Biochemist: The target is an aldolase from Aurantimonadaceae: MSLRDRGDDFEARFAHDADLRFRVESRATKLLGLWAAGRLGRSGDPAETYAADLVRHDLGAAGSDDVVDKVTADLAGQASREEVVRQLGAARLEAERQIRAQ

The starting nanobody, numbered sequentially along the chain, is: QVQLVESGGGLVQAGGSLRLSCAASGFNFDNLIIAWYRQAPGKEREWVAAIASRDGSTRYADSVKGRFTISRDNAKNTVYLQMNSLKPEDTAVYYCNVRDLRSSPGFKEYWGQGTQVTVSA

Predicted starting complex, target first:
Amino acid sequence: MSLRDRGDDFEARFAHDADLRFRVESRATKLLGLWAAGRLGRSGDPAETYAADLVRHDLGAAGSDDVVDKVTADLAGQASREEVVRQLGAARLEAERQIRAQ
Amino acid sequence: QVQLVESGGGLVQAGGSLRLSCAASGFNFDNLIIAWYRQAPGKEREWVAAIASRDGSTRYADSVKGRFTISRDNAKNTVYLQMNSLKPEDTAVYYCNVRDLRSSPGFKEYWGQGTQVTVSA
């Protein structure tokens, strides 16, 4: 299964529950942001600030790749775009587990 | 110490307008996503619109795009939902929801008690 296929599977799984998709997307974006902040050597408040900024960026974004592009650019070669896509996919699965366990 | 108070609901004719308010006290208002949800009788609660308090970024459900506008007034710790071109299908209890982007280990969510909106034909 390609990385694009995993992204498409996510959208299909939540196509009929906009609230669940909104909540999973937002939490996944926070998890991705915390991972990226760690790669930038940030912890504590700086890491939370980066992650919160990323969630706000995602809220206003029109396309799904906008978050991936931003994180890839911020990491400045410390991770490939493909690695960021993989990390977003993992973050989505974990976000879904966290939300369904609530 | 946190408190969400919705207001502005009421009865309105189809085609009319109504403005809901959500006063959010006790929060650090720079780090919130504030959202409106609604629940019609016998239906599941559905998300309507969201706004980031810090920069005013917004997102809308397709069913309300072009008719509803979410906005915020950070000085008053308040978020508004301007509802125009109302339809009977918009009849529901409208709830304010706050997510604190800085809460650990994930977003803490808070809910108001809701305000009734009734749109008559």
């Amino acid at each position: 299964m390609s990385l694009r296929d995993r992204g498409d599977d996510f959208e299909a799984r939540f196509a009929h529950d906009a609230d669940l998709r909104f909540r999973v997307e937002s939490r996944a974006t926070k998890l991705l942001g915390l991972w990226a902040a760690g790669r930038l050597g940030r912890s504590g408040d700086p890491a939370e600030t980066y992650a919160a900024d990323l969630v706000r960026h995602d809220l206003g974004a029109a396309g799904s790749d906008d978050v991936v592009d931003k994180v890839t650019a911020d990491l400045a070669g410390q991770a490939s775009r493909e690695e960021v896509v993989r990390q977003l996919g993992a973050a989505r699965l974990e976000a879904e587990r966290q939300i369904r366990a609530q | 110490q946190v408190q969400l108070v919705e207001s502005g609901g009421g009865l309105v004719q189809a085609g009319g307008s109504l403005r809901l308010s959500c006063a959010a006290s006790g929060f650090n208002f720079d780090n919130l996503i504030i959202a409106w949800y609604r629940q019609a009788p016998g239906k599941e609660r559905e998300w309507v619109a969201a706004i980031a308090s810090r920069d005013g970024s917004t997102r809308y459900a397709d069913s309300v795009k072009g008719r509803f506008t979410i906005s915020r007034d950070n000085a008053k710790n308040t978020v508004y939902l301007q509802m125009n071109s109302l339809k009977p299908e918009d009849t529901a209890v409208y709830y304010c929801n706050v997510r604190d982007l800085r809460s650990s280990p994930g977003f803490k969510e808070y809910w108001g008690q809701g305000t009734q909106v009734t749109v008559s034909a």

Structural biologist: Every structure and binding verdict here is a computed prediction rather than a measurement.

Biochemist: Assume Ala50→Tyr is introduced in the binder's CDR2. Is binding predicted to drop?

Structural biologist: Yes, it is. Alanine rests against target Phe22, and tyrosine also reaches target Leu59. Other contacts form, but binder Trp47 leaves target Phe22 and binder Ala52 leaves target Arg56, suggesting that the ring crowds its neighbours. The starting design remains the baseline.

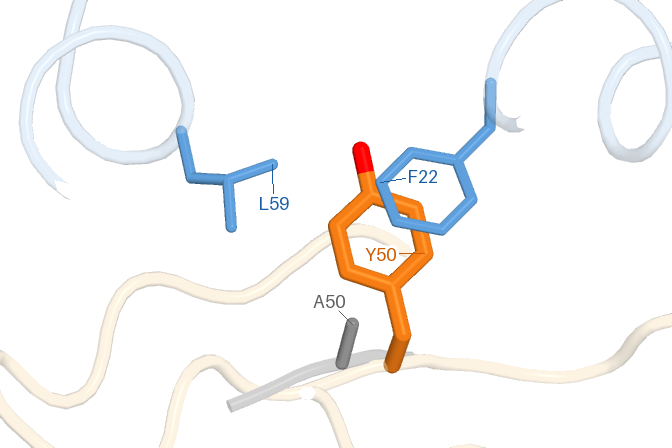
Ala50→Tyr beside target Phe22 and Leu59, with the old side chain gray, the new one orange and target residues blue. Throughout, dashed lines are the polar contacts of just the one model drawn; the text goes by what most predictions agree on, which may be fewer bonds.

Biochemist: Is Ala52→Gln, also in CDR2, a gain or a loss?

Structural biologist: Seemingly a large loss in predicted binding. The binder's alanine lies against target Arg56, where a longer, polar side chain may not fit. This candidate cannot be placed reliably on the target, so that remains a guess.

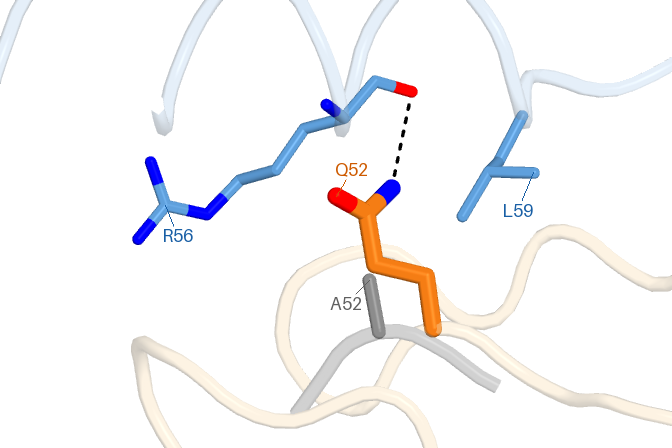
Ala52→Gln with target Arg56 and Leu59.

Biochemist: Describe the predicted consequence of Arg59→Asn, in CDR2.

Structural biologist: Decline. Arginine forms a salt bridge with target Glu25 and hydrogen bonds to the backbone of target Asp58 and Leu59. Asparagine keeps only the bond and packing with Leu59, probably because it lacks both charge and reach.

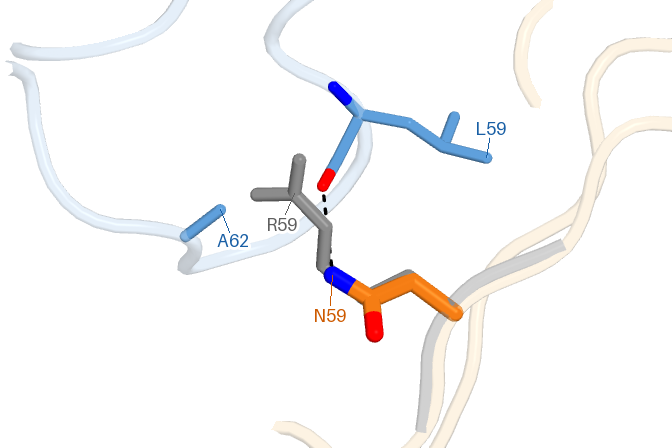
Arg59→Asn with target Leu59 and Ala62, the old binder overlaid on the new pose.

Biochemist: If Ala50→Asn and, in CDR3, Ser104→Tyr are the only differences from the baseline, does binding remain the same?

Structural biologist: No, it is predicted to fall sharply. Asparagine still meets target Phe22. Where serine has no steady partner, tyrosine bonds to the backbone of target Gly44 and leans on target Glu48. However, binder Trp47 and Ala52 lose packing, and binder Arg59 loses its salt bridge. Neither change can be blamed alone.

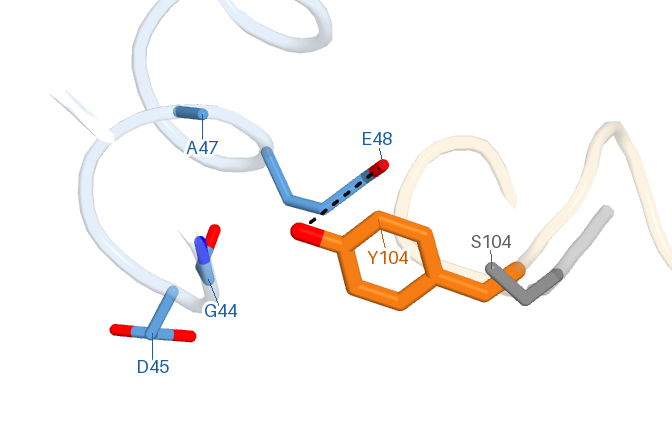
Ser104→Tyr with target Gly44, Asp45, Ala47 and Glu48.

Biochemist: Assume Ala50→Glu is introduced. Is binding predicted to drop?

Structural biologist: Yes, steeply, and no trustworthy pose emerges. Alanine offers target Phe22 a small nonpolar surface, and burying a larger, charged group there is probably costly.

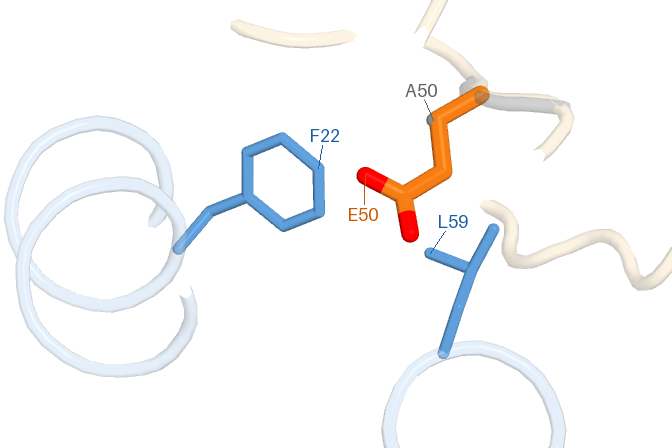
Ala50→Glu overlaid on the baseline's pose, with target Phe22 and Leu59.

Biochemist: In your view, is Thr58→Leu in CDR2 a gain or a loss?

Structural biologist: A predicted gain. Either residue only grazes target Leu59 and Gly60, but neighbouring binder Ser57 now bonds to the backbone of target Arg56 and rests on target Leu59. The benefit may be indirect, through how the loop settles. This candidate becomes the baseline.

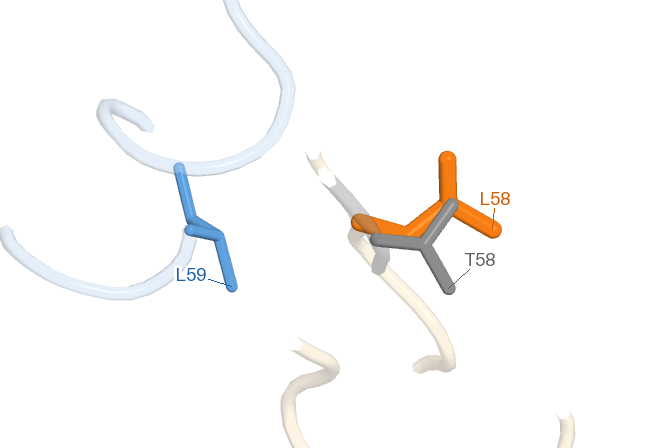
Thr58→Leu with target Leu59.

Biochemist: Briefly, what is the expected consequence of Leu101→Tyr in CDR3?

Structural biologist: Severe decline. Leucine nestles against Ala52, Val55 and Arg56 on a target helix. A longer, rigid ring may not fit that patch, though there is no dependable pose to check.

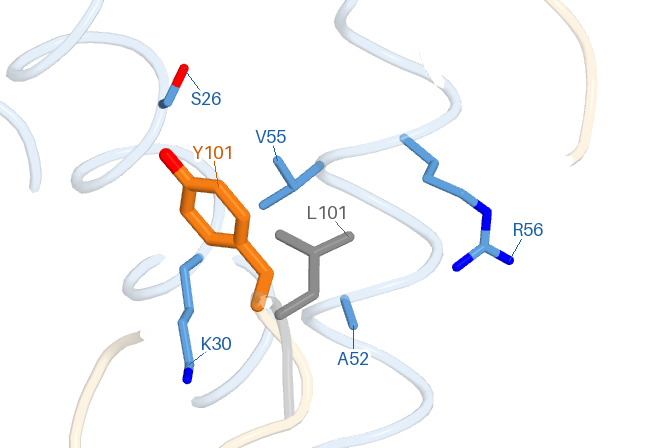
Leu101→Tyr with target Ser26, Lys30, Ala52, Val55 and Arg56.

Biochemist: With just Arg59→Ser and, in CDR3, Ser103→Asn, does binding stay the same?

Structural biologist: No, modelled binding decreases greatly. Arginine's salt bridge and backbone bonds give way to a faint touch on target Leu59, while binder position 103 loses its backbone hydrogen bond to target Lys30. Either loss could matter.

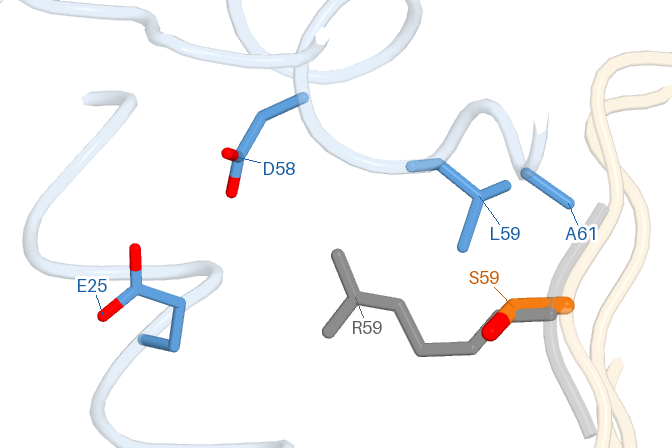
Arg59→Ser with target Glu25, Asp58, Leu59 and Ala61.

Biochemist: Suppose the candidate carries Ala50→Met. Is binding predicted to drop?

Structural biologist: Yes. Methionine keeps alanine's contact with target Phe22 and adds target Leu59, so the contacts don't explain the decline. Limited room is one possibility.

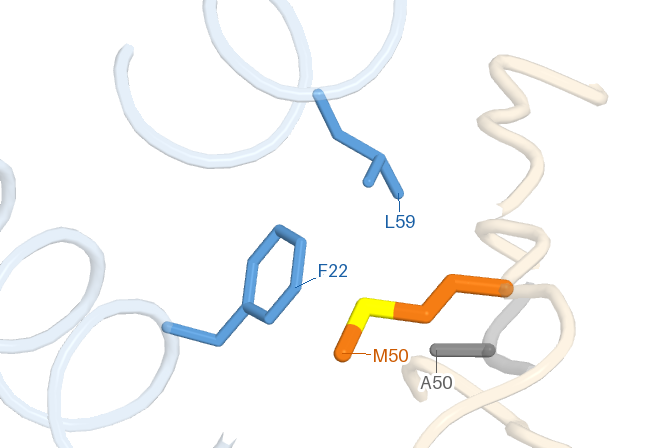
Ala50→Met with target Phe22 and Leu59.

Biochemist: Does Pro105→Gly in CDR3 count as a gain or a loss?

Structural biologist: A gain, by the prediction. Proline brushes target Lys30, and glycine has no lasting contact. Binder Phe107 gains packing and a backbone hydrogen bond with target Arg27 while leaving target Ser26, and binder Ile33 meets target Val55. Binder Tyr37 and Ser57 lose hydrogen bonds, but a more flexible loop may fit better overall. The change joins the baseline.

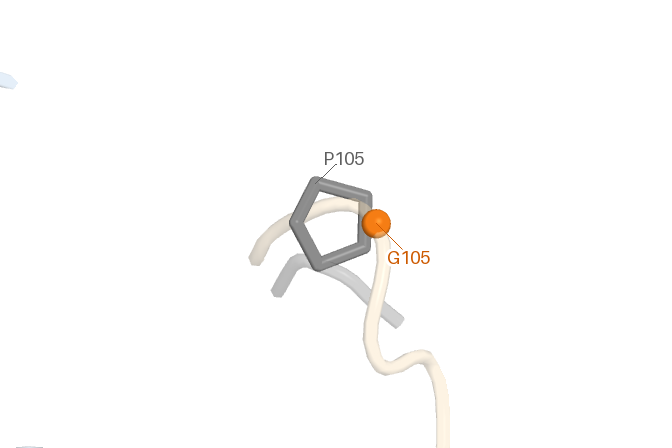
Pro105→Gly, with no target residue near enough to draw.

Biochemist: Sum up the predicted effect of Ser53→Met in CDR2 with Phe107→Ile in CDR3.

Structural biologist: Steep decline. Binder position 53 has no steady partner either way. Isoleucine keeps the backbone bond to target Arg27 and contact with target Lys30, but trades packing against target Arg27 and Leu31 for Ser26. Binder Leu101 also leaves target Arg56. This candidate cannot separate the two changes.

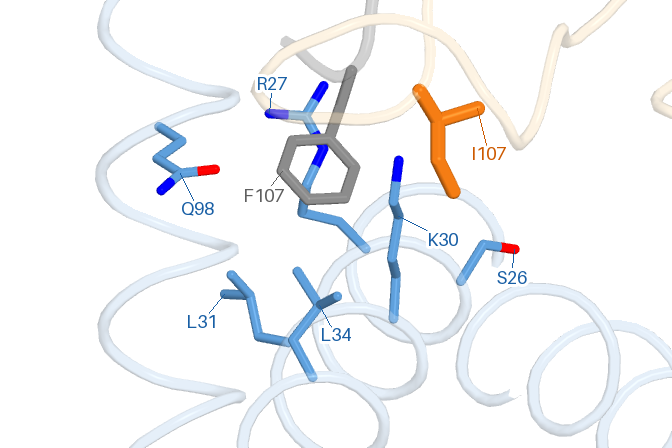
Phe107→Ile with target residues including Ser26, Arg27, Lys30 and Leu31.

Biochemist: If the binder's Ala52→Ser is the only difference from the baseline, is binding unchanged?

Structural biologist: No, it is expected to fall a long way. Serine still touches target Arg56, but binder Leu101 leaves that residue, binder Ile33 leaves target Val55, and binder Arg59 loses a salt bridge the baseline makes with target Asp58. Even a hydroxyl may unsettle this spot.

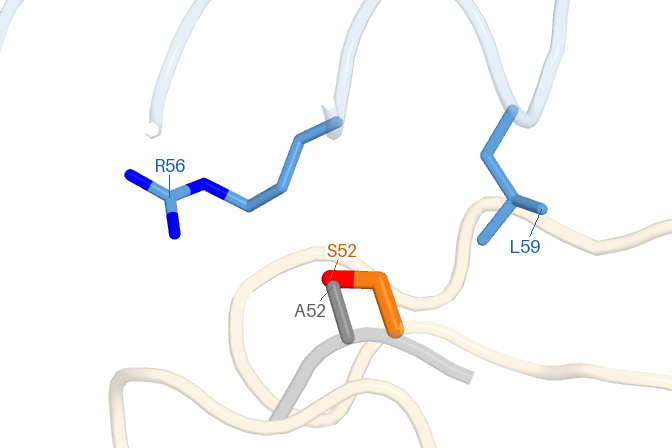
Ala52→Ser with target Arg56 and Leu59.

Biochemist: Assume Arg99→Leu and Phe107→Ile are introduced together in CDR3. Is binding predicted to drop?

Structural biologist: No, it's predicted to rise. Leucine gives up arginine's hydrogen bond to target Ser26, and isoleucine holds target Arg27 and Lys30 but loses Leu31. Binder Trp47 gains a bond between its backbone and that of target Ala18, and binder Ile33 reaches target Leu59. Removing a positive charge near this basic target helix may help, but neither change is tested alone. Both enter the baseline.

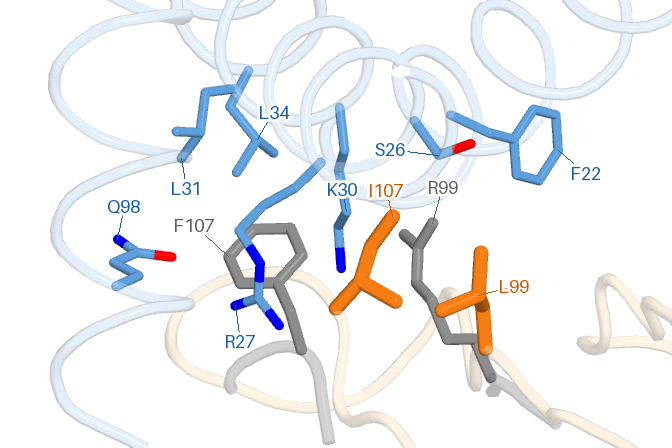
Arg99→Leu and Phe107→Ile with target residues including Phe22, Ser26, Arg27, Lys30 and Leu31.

Biochemist: Is Ala50→Leu a gain or a loss?

Structural biologist: Seemingly a heavy loss in predicted binding, with no reliable placement on the target. Leucine's chemistry should suit alanine's partner, target Phe22, so its branched bulk is the likelier problem.

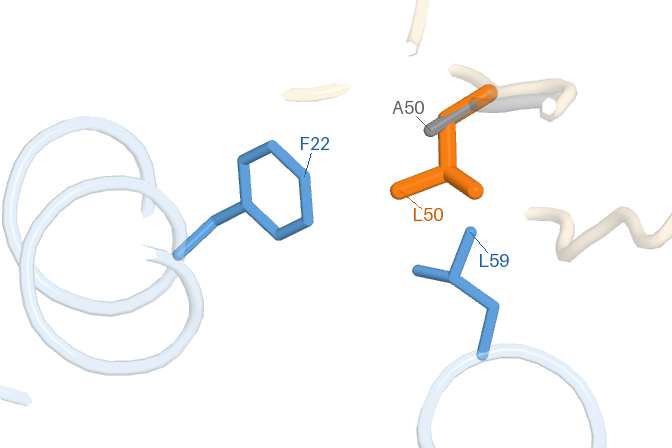
Ala50→Leu with target Phe22 and Leu59.

Biochemist: Describe the computed consequence of Arg59→Tyr or two.

Structural biologist: Major decline. In the baseline, arginine pairs with target Glu25 and Asp58 and bonds to the backbone of target Asp58 and Leu59. Tyrosine yields no convincing pose, and a neutral ring presumably cannot replace that network.

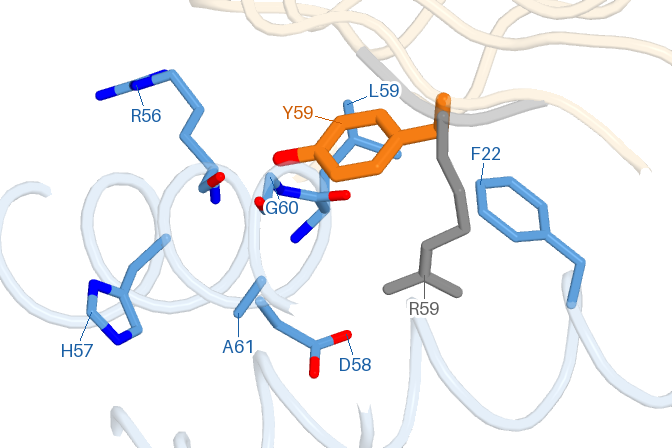
Arg59→Tyr overlaid on the baseline's pose, with target Phe22 and Arg56 through Ala61.

Biochemist: If only Leu58→Ile and Ile107→Gln differ from the baseline, does binding remain the same?

Structural biologist: No, it is predicted to decrease. Binder position 58 still skims target Leu59 and Gly60. Glutamine keeps the contacts with target Arg27 and adds a hydrogen bond to target Gln98, but stops packing against target Lys30. Binder Glu109 even gains a salt bridge to target Arg27, so the contacts give no clear explanation, and either change could be responsible.

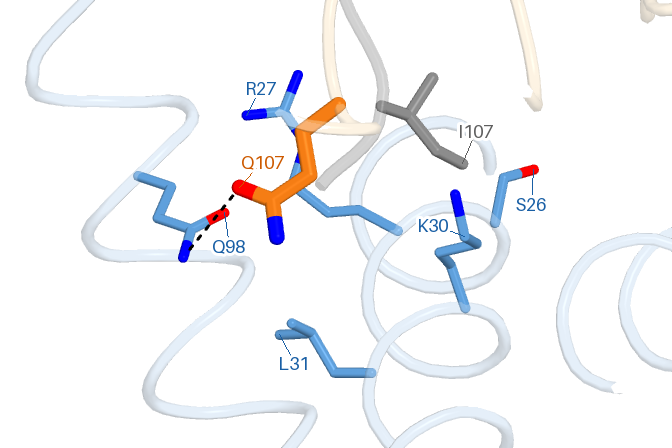
Ile107→Gln with target Ser26, Arg27, Lys30, Leu31 and Gln98.

Biochemist: Which design is best overall?

Structural biologist: The one carrying Thr58→Leu, Arg99→Leu, Pro105→Gly and Phe107→Ile. It is predicted to bind far better than the start, with a confidently modelled interface: QVQLVESGGGLVQAGGSLRLSCAASGFNFDNLIIAWYRQAPGKEREWVAAIASRDGSLRYADSVKGRFTISRDNAKNTVYLQMNSLKPEDTAVYYCNVLDLRSSGGIKEYWGQGTQVTVSA

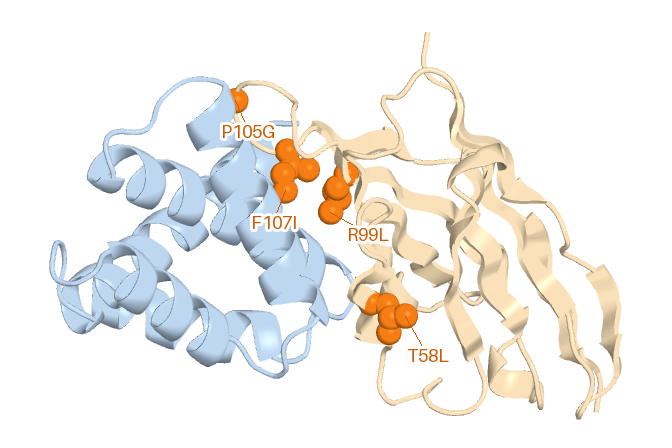
The final complex, with the target pale blue, the binder pale orange and side chains that differ from the start as orange spheres.

Biochemist: What does this target want from a binder?

Structural biologist: In CDR2, the predictions favor small alanines at 50 and 52, against target Phe22 and Arg56, and a long, positive arginine at 59, reaching target Glu25 and Asp58. In CDR3, they favor leucine at 101, against target Ala52 and Val55.

Around these, the CDR3 backbone bonds to target Arg27 and Lys30, and binder Trp47 lies against target Phe22. Binder Arg45, Arg102 and Glu109 pair with target Asp19, Asp45 and Arg23, respectively, though no candidate changes these or Trp47.

The predictions also favor binder leucine at 58 and flexible glycine at 105, both apparently acting indirectly, and nonpolar Leu99 with Ile107 as a pair. They argue against larger or more polar residues at 50 and 52, tyrosine at 101, and giving up arginine at 59, even when new contacts appear in exchange.